# Fitting a Minibinder to a Streptomyces Peptidase

How does a small protein cover a surface where greasy side chains lie among arginines and exposed backbone? Burying hydrocarbon pays, but every polar group stripped of water needs a new partner. That problem faced a 74-residue minibinder against a Streptomyces peptidase S1 domain-containing protein.

The target sequence: MSVSADRIGTPAPLRPSRPLVASPTVPSPPVGALFSPGDDGKPFHHCTASVVHSPAGDLLVTAAHCVHDGGFRTRLVFVPGLHDGIAPYGLWVPTRIDVDPRWITDRDPDRDVAFLRVRRAGRPSDGRPVEAVTGAERIRFDAPVGGPAQLTGYPEDRDTPLGCRHTADAQSRSQLRFACPGFPNGTSGGPMLTDVDPATGTGSLIGVIGGLDEGGDDATSYSSRLDADVARLYRRATA

The starting binder: SRTVERVSPSDDGSGDDKDYVYEYTADFSGLDSFDDYLNALAGDDPNLTQEQKLAKLSKKQFQKLFAILMKLWE

Predicted starting complex, target first:
Amino acid sequence: MSVSADRIGTPAPLRPSRPLVASPTVPSPPVGALFSPGDDGKPFHHCTASVVHSPAGDLLVTAAHCVHDGGFRTRLVFVPGLHDGIAPYGLWVPTRIDVDPRWITDRDPDRDVAFLRVRRAGRPSDGRPVEAVTGAERIRFDAPVGGPAQLTGYPEDRDTPLGCRHTADAQSRSQLRFACPGFPNGTSGGPMLTDVDPATGTGSLIGVIGGLDEGGDDATSYSSRLDADVARLYRRATA
Amino acid sequence: SRTVERVSPSDDGSGDDKDYVYEYTADFSGLDSFDDYLNALAGDDPNLTQEQKLAKLSKKQFQKLFAILMKLWE
Repeated sequence: MSVSADRIGTPAPLRPSRPLVASPTVPSPPVGALFSPGDDGKPFHHCTASVVHSPAGDLLVTAAHCVHDGGFRTRLVFVPGLHDGIAPYGLWVPTRIDVDPRWITDRDPDRDVAFLRVRRAGRPSDGRPVEAVTGAERIRFDAPVGGPAQLTGYPEDRDTPLGCRHTADAQSRSQLRFACPGFPNGTSGGPMLTDVDPATGTGSLIGVIGGLDEGGDDATSYSSRLDADVARLYRRATA
Repeated sequence: SRTVERVSPSDDGSGDDKDYVYEYTADFSGLDSFDDYLNALAGDDPNLTQEQKLAKLSKKQFQKLFAILMKLWE
């Protein structure tokens, strides 16, 4: 009995990962590594970021701790769809970074969300914004919890992203919890997606690895809730 | 070279304008030569996009190009 032929036009729900652990996954065009100079000056990606839909098509979301730690980080480069040292969608540099003042003043874990506007490194041949090259996730504010979600992130020691499908639960009113182990350093800022389109791999972005404990530990990832204050930050970043 | 600026929060009294913004106002003219370095590594085929040229690079070539970008960025 085939299930796939009977479901033409109806998206299947995300199935939980088996085993329940972050595992290598196919690169997604709007999801990428956020690079900075390493200790030796060589390329090092310390975080993950995603292209999210915006009117100008130039917007990323990540965790605030990825871009501001006692000061704004400089010399950041976003590499969407990175795999095996290949940058299939180019290199992108920030022109503007928006962070909530409560992160700056208090490192409030409920405010561990940042938006970056980016432009292509070098002279783009057609002037296309990043979203026109990669597509985008659809950011969603005040999303319901308790349903299936997909988490993705780039570990700092390799160019292949990790993924896991599991439940996105409430840790609190202001924090999401994703209890799938195996998301190490570098996965911070990575997207928590619902309603993933199987044709494109894009979905509704309801969180980013961050928040409590700067995104959790080996057993559990967290995210700040994308609430009305994050929506206000989004509107300012896109104004 | 580049210039890094912080934009002050709005003082219009709205009650929610304590946002801090980080903007680059850098001189990006050095980045114009980025394509020349990419072409030297991947070839200068005019039918290929930047993305297609980047996809041809080995990991070692990518690391070279990244180092060049950081130098141009300053």

However plausible they seem, the structures and binding effects here were all computed, not measured. Each variant was built on the best design so far, the working design.

## 1. p.Arg2Lys and p.Leu69Phe

Binder Arg2, in a loop, had no steady target contact, while Leu69 in helix 3 rested against target Val77 and Ala121. A note on this pair: it weakened predicted affinity and was dropped. Lys2 stayed unengaged, and Phe69 added target Leu91 and Val93. The ring may have crowded that patch, though neither edit was tested alone.

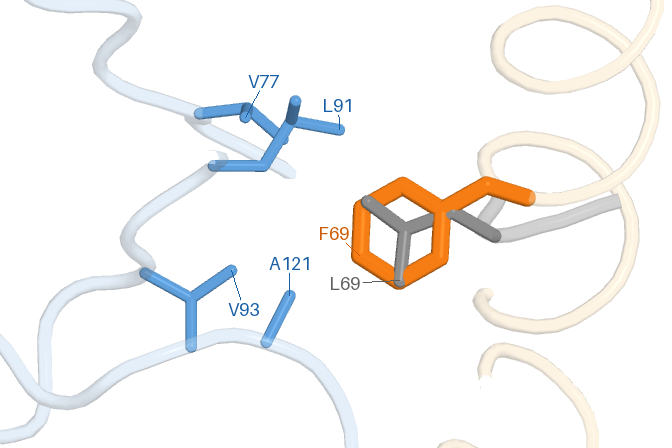
Binder p.Leu69Phe, with the old side chain gray, the new one orange, and target Val77, Leu91, Val93 and Ala121 blue. In every panel, a dashed line is a polar contact in that particular model; the text follows the consensus of the predictions, so the two can differ.

## 2. p.Tyr24Val and p.Glu51Trp

Binder loop residue Tyr24 touched target Pro94; Glu51 in helix 2 met target Pro88 and Tyr89 and formed a salt bridge with Arg120. As a variant of the working design, this was a weaker predicted binder and was set aside. Val24 made a backbone hydrogen bond with target Thr95, but Trp51 retained only Pro88. Losing the charge pair plausibly contributed.

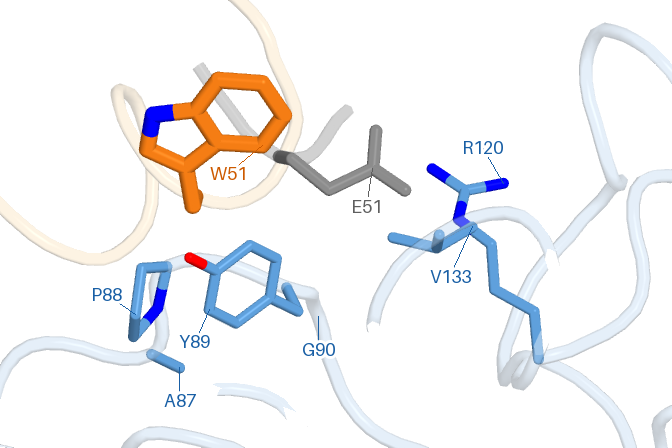
Binder p.Glu51Trp beside target Pro88, Tyr89 and Arg120.

## 3. p.Phe28Trp and p.Leu69Tyr

Binder loop residue Phe28 lay against target Val93 and Arg119, and binder Leu69 against Val77 and Ala121. The binder with both edits underperformed the working design in prediction and was discarded. Trp28 added target Pro94 and Thr95, while Tyr69 traded Ala121 for Val93. A second setback involving a ring at position 69 suggested limited room there, without isolating the cause.

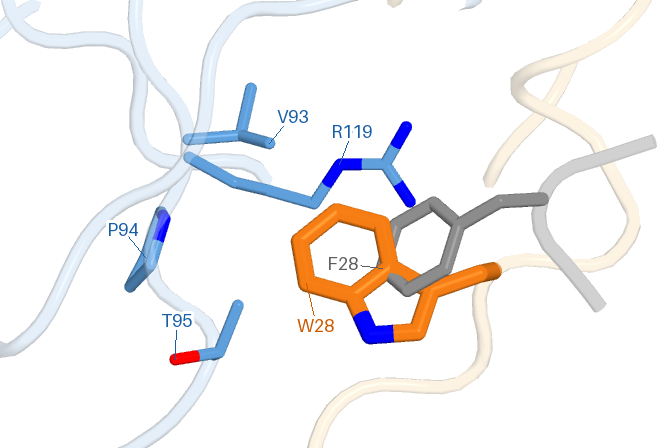
Binder p.Phe28Trp with target Val93, Pro94, Thr95 and Arg119.

## 4. p.Asp17Gln

Binder loop residue Asp17 only grazed target Arg236. Once glutamine was in place, the binder was predicted to bind about as before, so aspartate stayed. Gln17 brushed target Arg232 and Arg236, probably too lightly to matter.

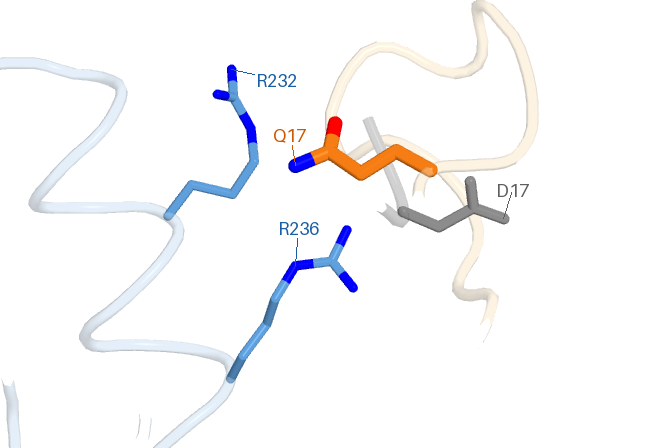
Binder p.Asp17Gln near target Arg232 and Arg236.

## 5. p.Asp19Asn

In the same binder loop, Asp19 formed a salt bridge with target Arg232. The note on this edit: it left predicted affinity essentially as it was, and was not kept. Asn19 had no lasting contact. The bridge was perhaps worth little, as is common where water competes for the charges.

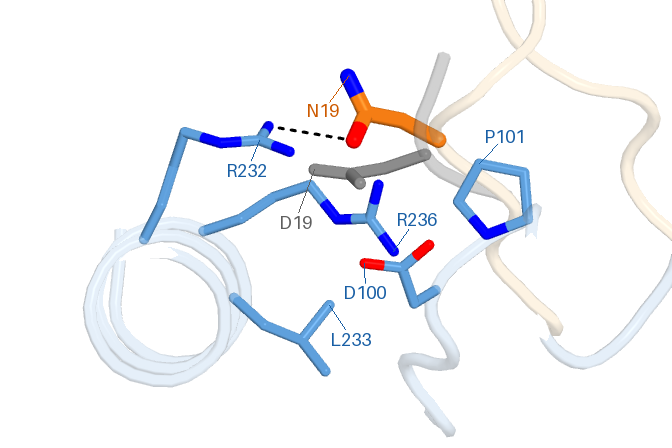
Binder p.Asp19Asn near target Pro101, Arg232 and Arg236.

## 6. p.Phe66Ile

Phe66, in binder helix 3, sat against target Phe35, Pro43 and Val77. As a variant of the working design, p.Phe66Ile was a far stronger predicted binder, and it was carried forward.

Ile66 touched target Phe35, Pro43 and Leu91. Nearby, binder Phe62 gained target Val79 and Leu82, and binder Ala67 reached Pro43. The smaller, still hydrophobic side chain probably let the helix settle more snugly, benefiting its neighbours.

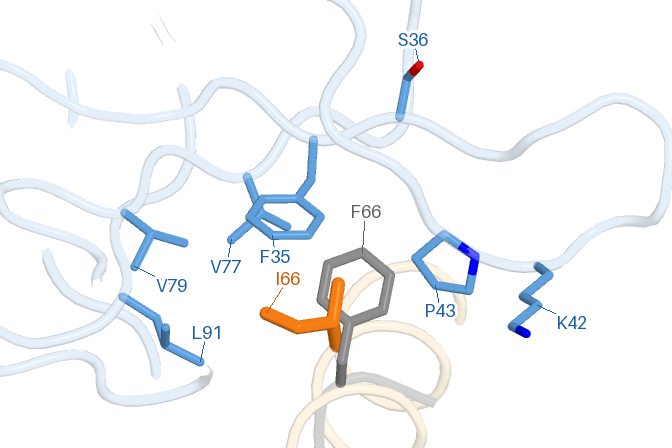
Binder p.Phe66Ile among target Phe35, Pro43, Val77 and Leu91.

## 7. p.Lys18His

Binder loop residue Lys18 had no consistent partner on the target. The binder with histidine roughly matched the working design in prediction, so lysine remained. His18 merely skimmed target Pro101, suggesting a peripheral position.

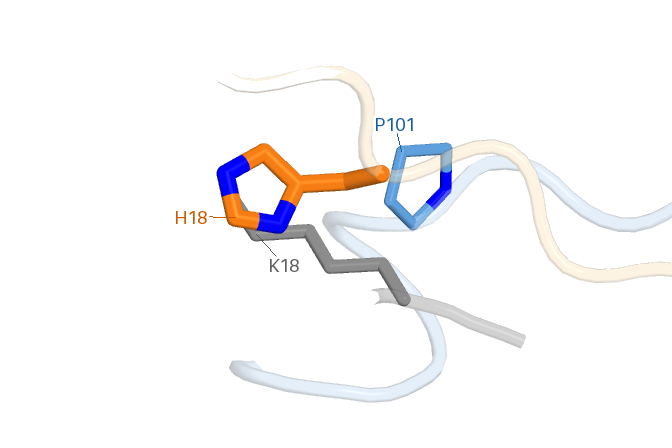
Binder p.Lys18His near target Pro101, with the old binder laid onto the new pose.

## 8. p.Phe34Gln and p.Glu51Met

Phe34, in binder helix 1, covered target Leu91, Ala121 and Gly122; binder Glu51 met Pro88, Tyr89 and Arg120. Once both edits were made, the binder was predicted to bind far more loosely, and neither was kept.

Gln34 retained only target Ala121, and Met51 touched Tyr89 and Val133 with no salt bridge. Lost hydrophobic cover, lost charge pairing or both could explain the fall.

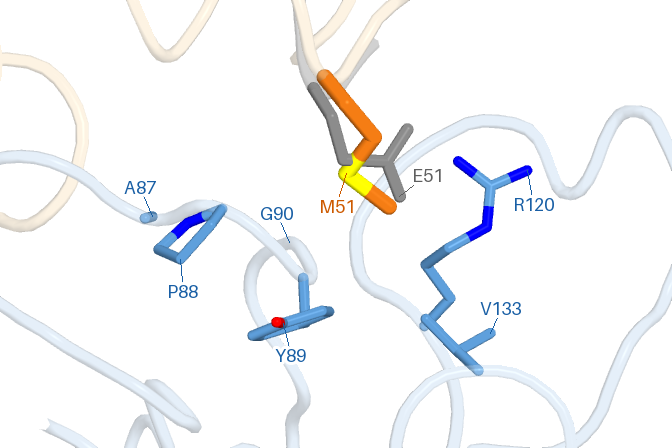
Binder p.Glu51Met beside target Tyr89, Arg120 and Val133.

## 9. p.Gln50His

Gln50, in binder helix 2, hydrogen-bonded to the backbone of target Ala121. As for this edit, it left predicted affinity about level and was passed over. His50 lightly touched the target stretch from Arg120 to Pro124, so the original bond seemed dispensable.

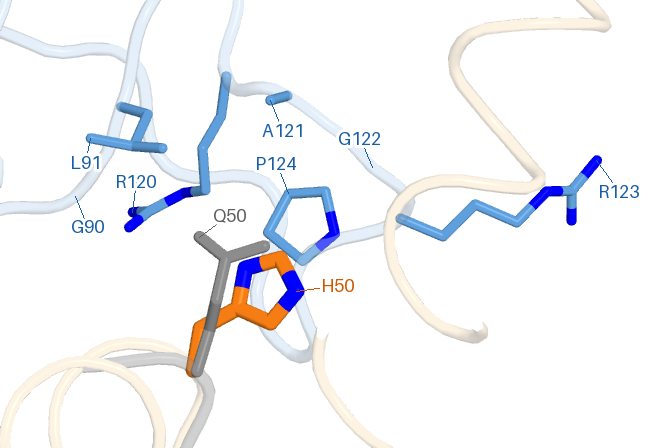
Binder p.Gln50His alongside target Arg120 through Pro124.

## 10. p.Glu51Asp

Binder Glu51 still leaned on target Pro88 and Tyr89 and paired with Arg120. As a variant of the working design, p.Glu51Asp was predicted to be about equally effective, and glutamate stayed.

The shorter Asp51 gave up the packing but preserved the salt bridge. Set beside the variants carrying tryptophan and methionine, this suggested that charge mattered more than reach, although both of those included a second edit.

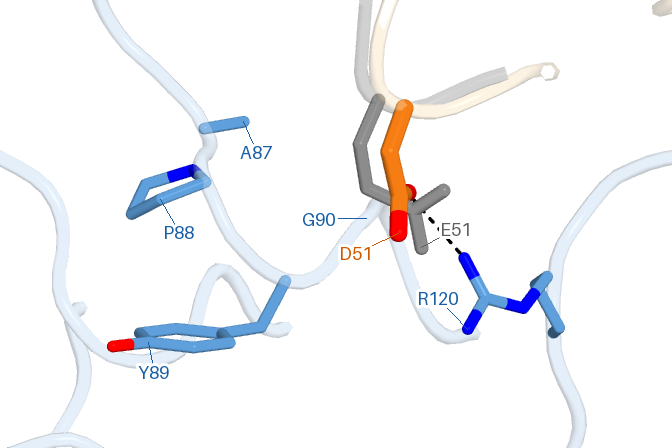
Binder p.Glu51Asp beside target Pro88, Tyr89 and Arg120.

## 11. p.Asp19Thr

In this working design, binder Asp19 had no stable target contact. The binder with threonine approximately matched it in predicted binding and was not retained. Thr19 made only glancing contact with target Phe72, Val99, Pro101 and Ile104, again suggesting a tolerant position.

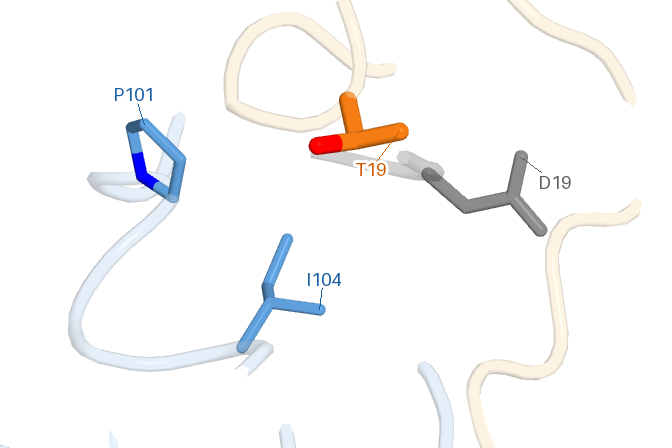
Binder p.Asp19Thr near target Pro101 and Ile104.

## 12. p.Phe28Trp and p.Met70Arg

Binder Phe28 touched target Arg119, while Met70 in helix 3 spread across target Phe35, Ser36, Pro37, Pro43, Arg75 and Val77. With these edits installed, the modelled binder held the target far more loosely, and both were rejected.

Trp28 still touched Arg119. Arg70 hydrogen-bonded to the backbone of target Gly41 but kept only Ser36 and Pro37 of the former partners. Placing a positive charge on a largely nonpolar patch near target Arg75 was the likelier problem, though Trp28 could not be cleared.

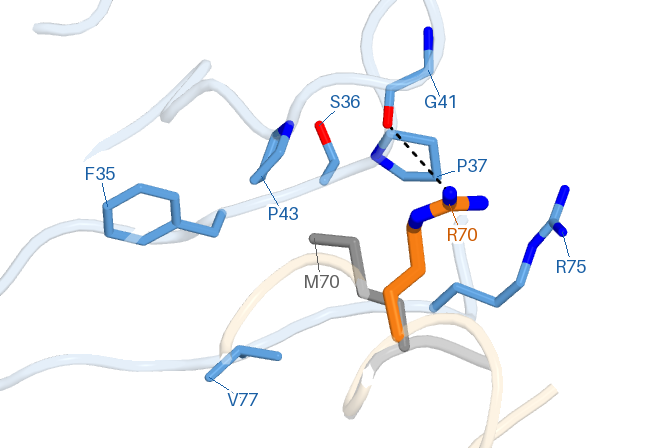
Binder p.Met70Arg among target Phe35, Pro37, Gly41 and Arg75.

## 13. p.Trp73Gln

Trp73, near the end of binder helix 3, rested on target Val93 and Pro94. The binder with glutamine was predicted to outbind the working design, and took its place.

Gln73 lay against target Arg75 and Val93 and hydrogen-bonded to the backbone of Leu76. The slim, flexible amide apparently satisfied a backbone group that the bulky indole had not.

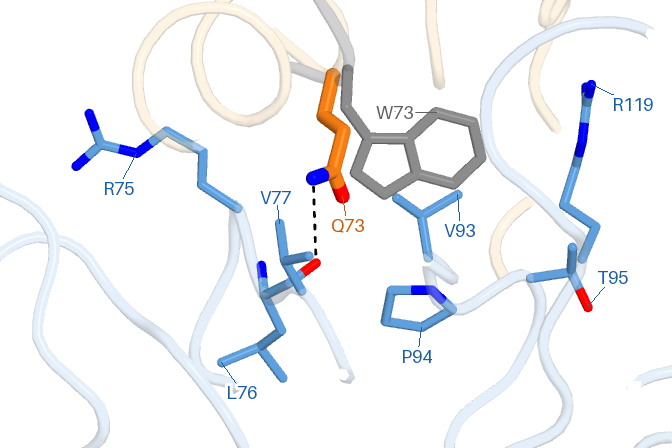
Binder p.Trp73Gln with target Arg75, Leu76, Val93 and Pro94.

## 14. p.Ser8Glu and p.Phe62Tyr

Binder loop residue Ser8 lacked a steady partner, whereas Phe62 in helix 3 nestled among target Val79, Leu82, Gly85, Ala87 and Leu91. As a variant of the working design, this was a weaker predicted binder and went no further.

Glu8 remained unengaged, and Tyr62 kept only Gly85. The nonpolar pocket probably disfavoured the added hydroxyl, although the edits were not separated.

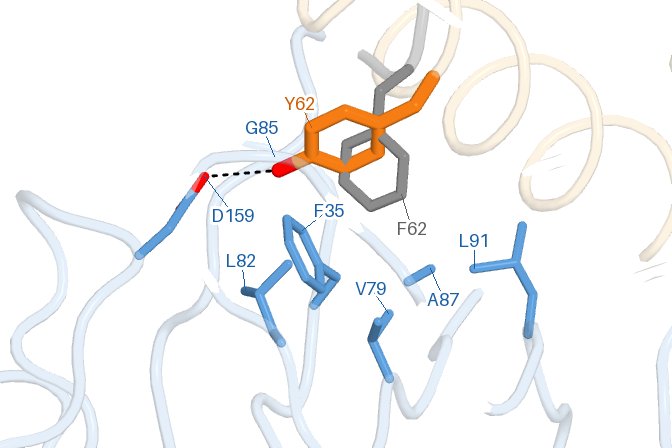
Binder p.Phe62Tyr with target Val79, Leu82, Gly85 and Leu91.

## 15. p.Phe28Gln

Binder Phe28 now lay against target Thr95 and Arg119. The note here: predicted affinity was much the same, and phenylalanine stayed. Gln28 hydrogen-bonded to Arg119, which may have offset the lost ring packing.

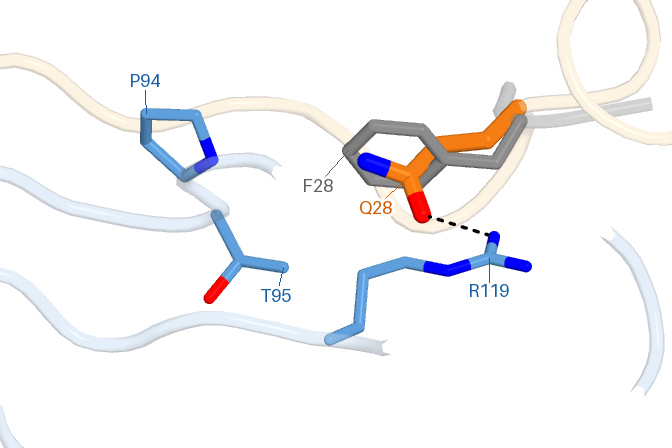
Binder p.Phe28Gln near target Pro94, Thr95 and Arg119.

## 16. p.Tyr22Trp and p.Phe34Tyr

Tyr22, on the binder's strand, touched target Phe72 and Ile104; binder Phe34 covered Leu91, Ala121 and Gly122. As a variant of the working design, this was predicted to bind about equally well and was not adopted.

Tyr34 kept the same partners. Trp22 contacted target Phe72, Thr74 and Pro94 through Ile97, with a backbone hydrogen bond to Ile97. Elsewhere, binder Arg6 approached the like charge of target Arg96, possibly cancelling some benefit, but the contacts did not settle the matter.

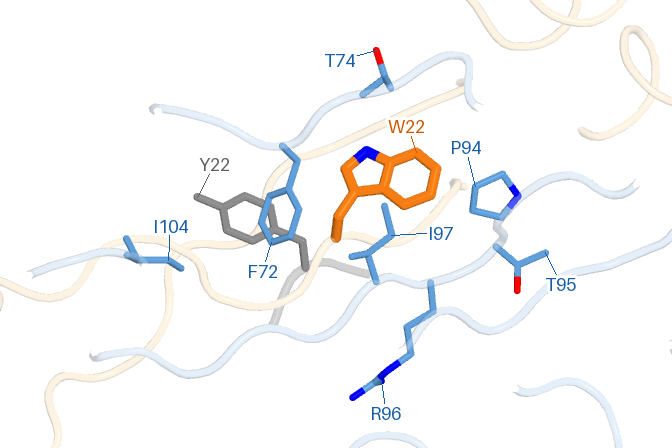
Binder p.Tyr22Trp with target Phe72, Thr74, Ile97 and Ile104.

## 17. p.Tyr20Asp and p.Leu31Val

Binder loop residue Tyr20 rested on target Pro101, while Leu31 in helix 1 scarcely reached target Val93, Arg119 and Gly122. The binder with both edits was predicted to outbind the working design, and both were kept.

Asp20 touched target Val99, Pro101 and Ile104, paired backbones with Val99, and formed a salt bridge and a backbone hydrogen bond with Arg236. Val31 settled against target Val93 and made a backbone hydrogen bond with Gly122. Smaller side chains may have let the main chains approach, with charge pairing helping, but neither edit could take sole credit.

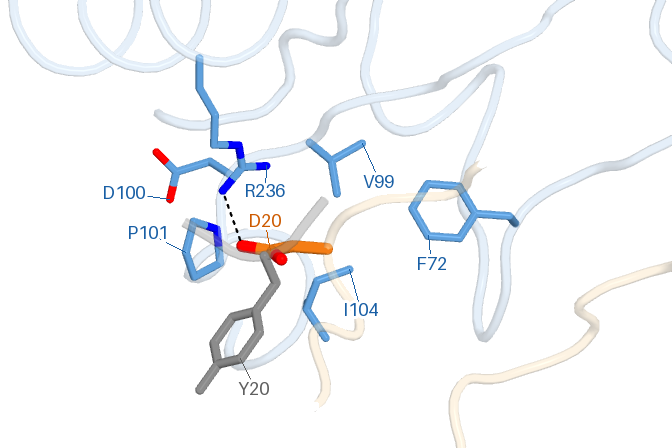
Binder p.Tyr20Asp with target Val99, Pro101, Ile104 and Arg236.

## What the target asked of a binder

The best design overall combined p.Tyr20Asp, p.Leu31Val, p.Phe66Ile and p.Trp73Gln. It was predicted to bind far better than the start, through a confidently modelled interface.

Its sequence: SRTVERVSPSDDGSGDDKDDVYEYTADFSGVDSFDDYLNALAGDDPNLTQEQKLAKLSKKQFQKLIAILMKLQE

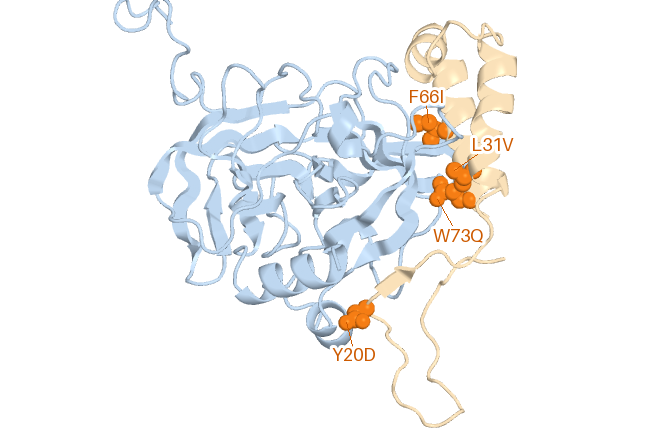
The whole final complex, with the target pale blue, the binder pale orange, and side chains that differ from the start as orange spheres.

The predictions favoured a closely fitted hydrophobic face on binder helix 3: phenylalanine at 62, compact isoleucine at 66, leucine at 69 and methionine at 70, together covering target Phe35, Pro43, Val77, Val79 and Leu91. An aromatic ring at binder position 34 extended that cover.

Around this core, they favoured polar groups with definite partners: glutamine at binder 73 for the backbone of target Leu76, and an acid at binder 51 for target Arg120. Binder Asp20 and Val31 were favoured as a pair, while positions 17 to 19, 28 and 50 tolerated the single edits tried.

The clearest things to avoid were phenylalanine at binder 66 and tryptophan at 73. Less certainly, because those edits came in pairs, the predictions argued against rings at 69, a hydroxyl at 62, a positive charge at 70, and losing the ring at 34 or the acid at 51.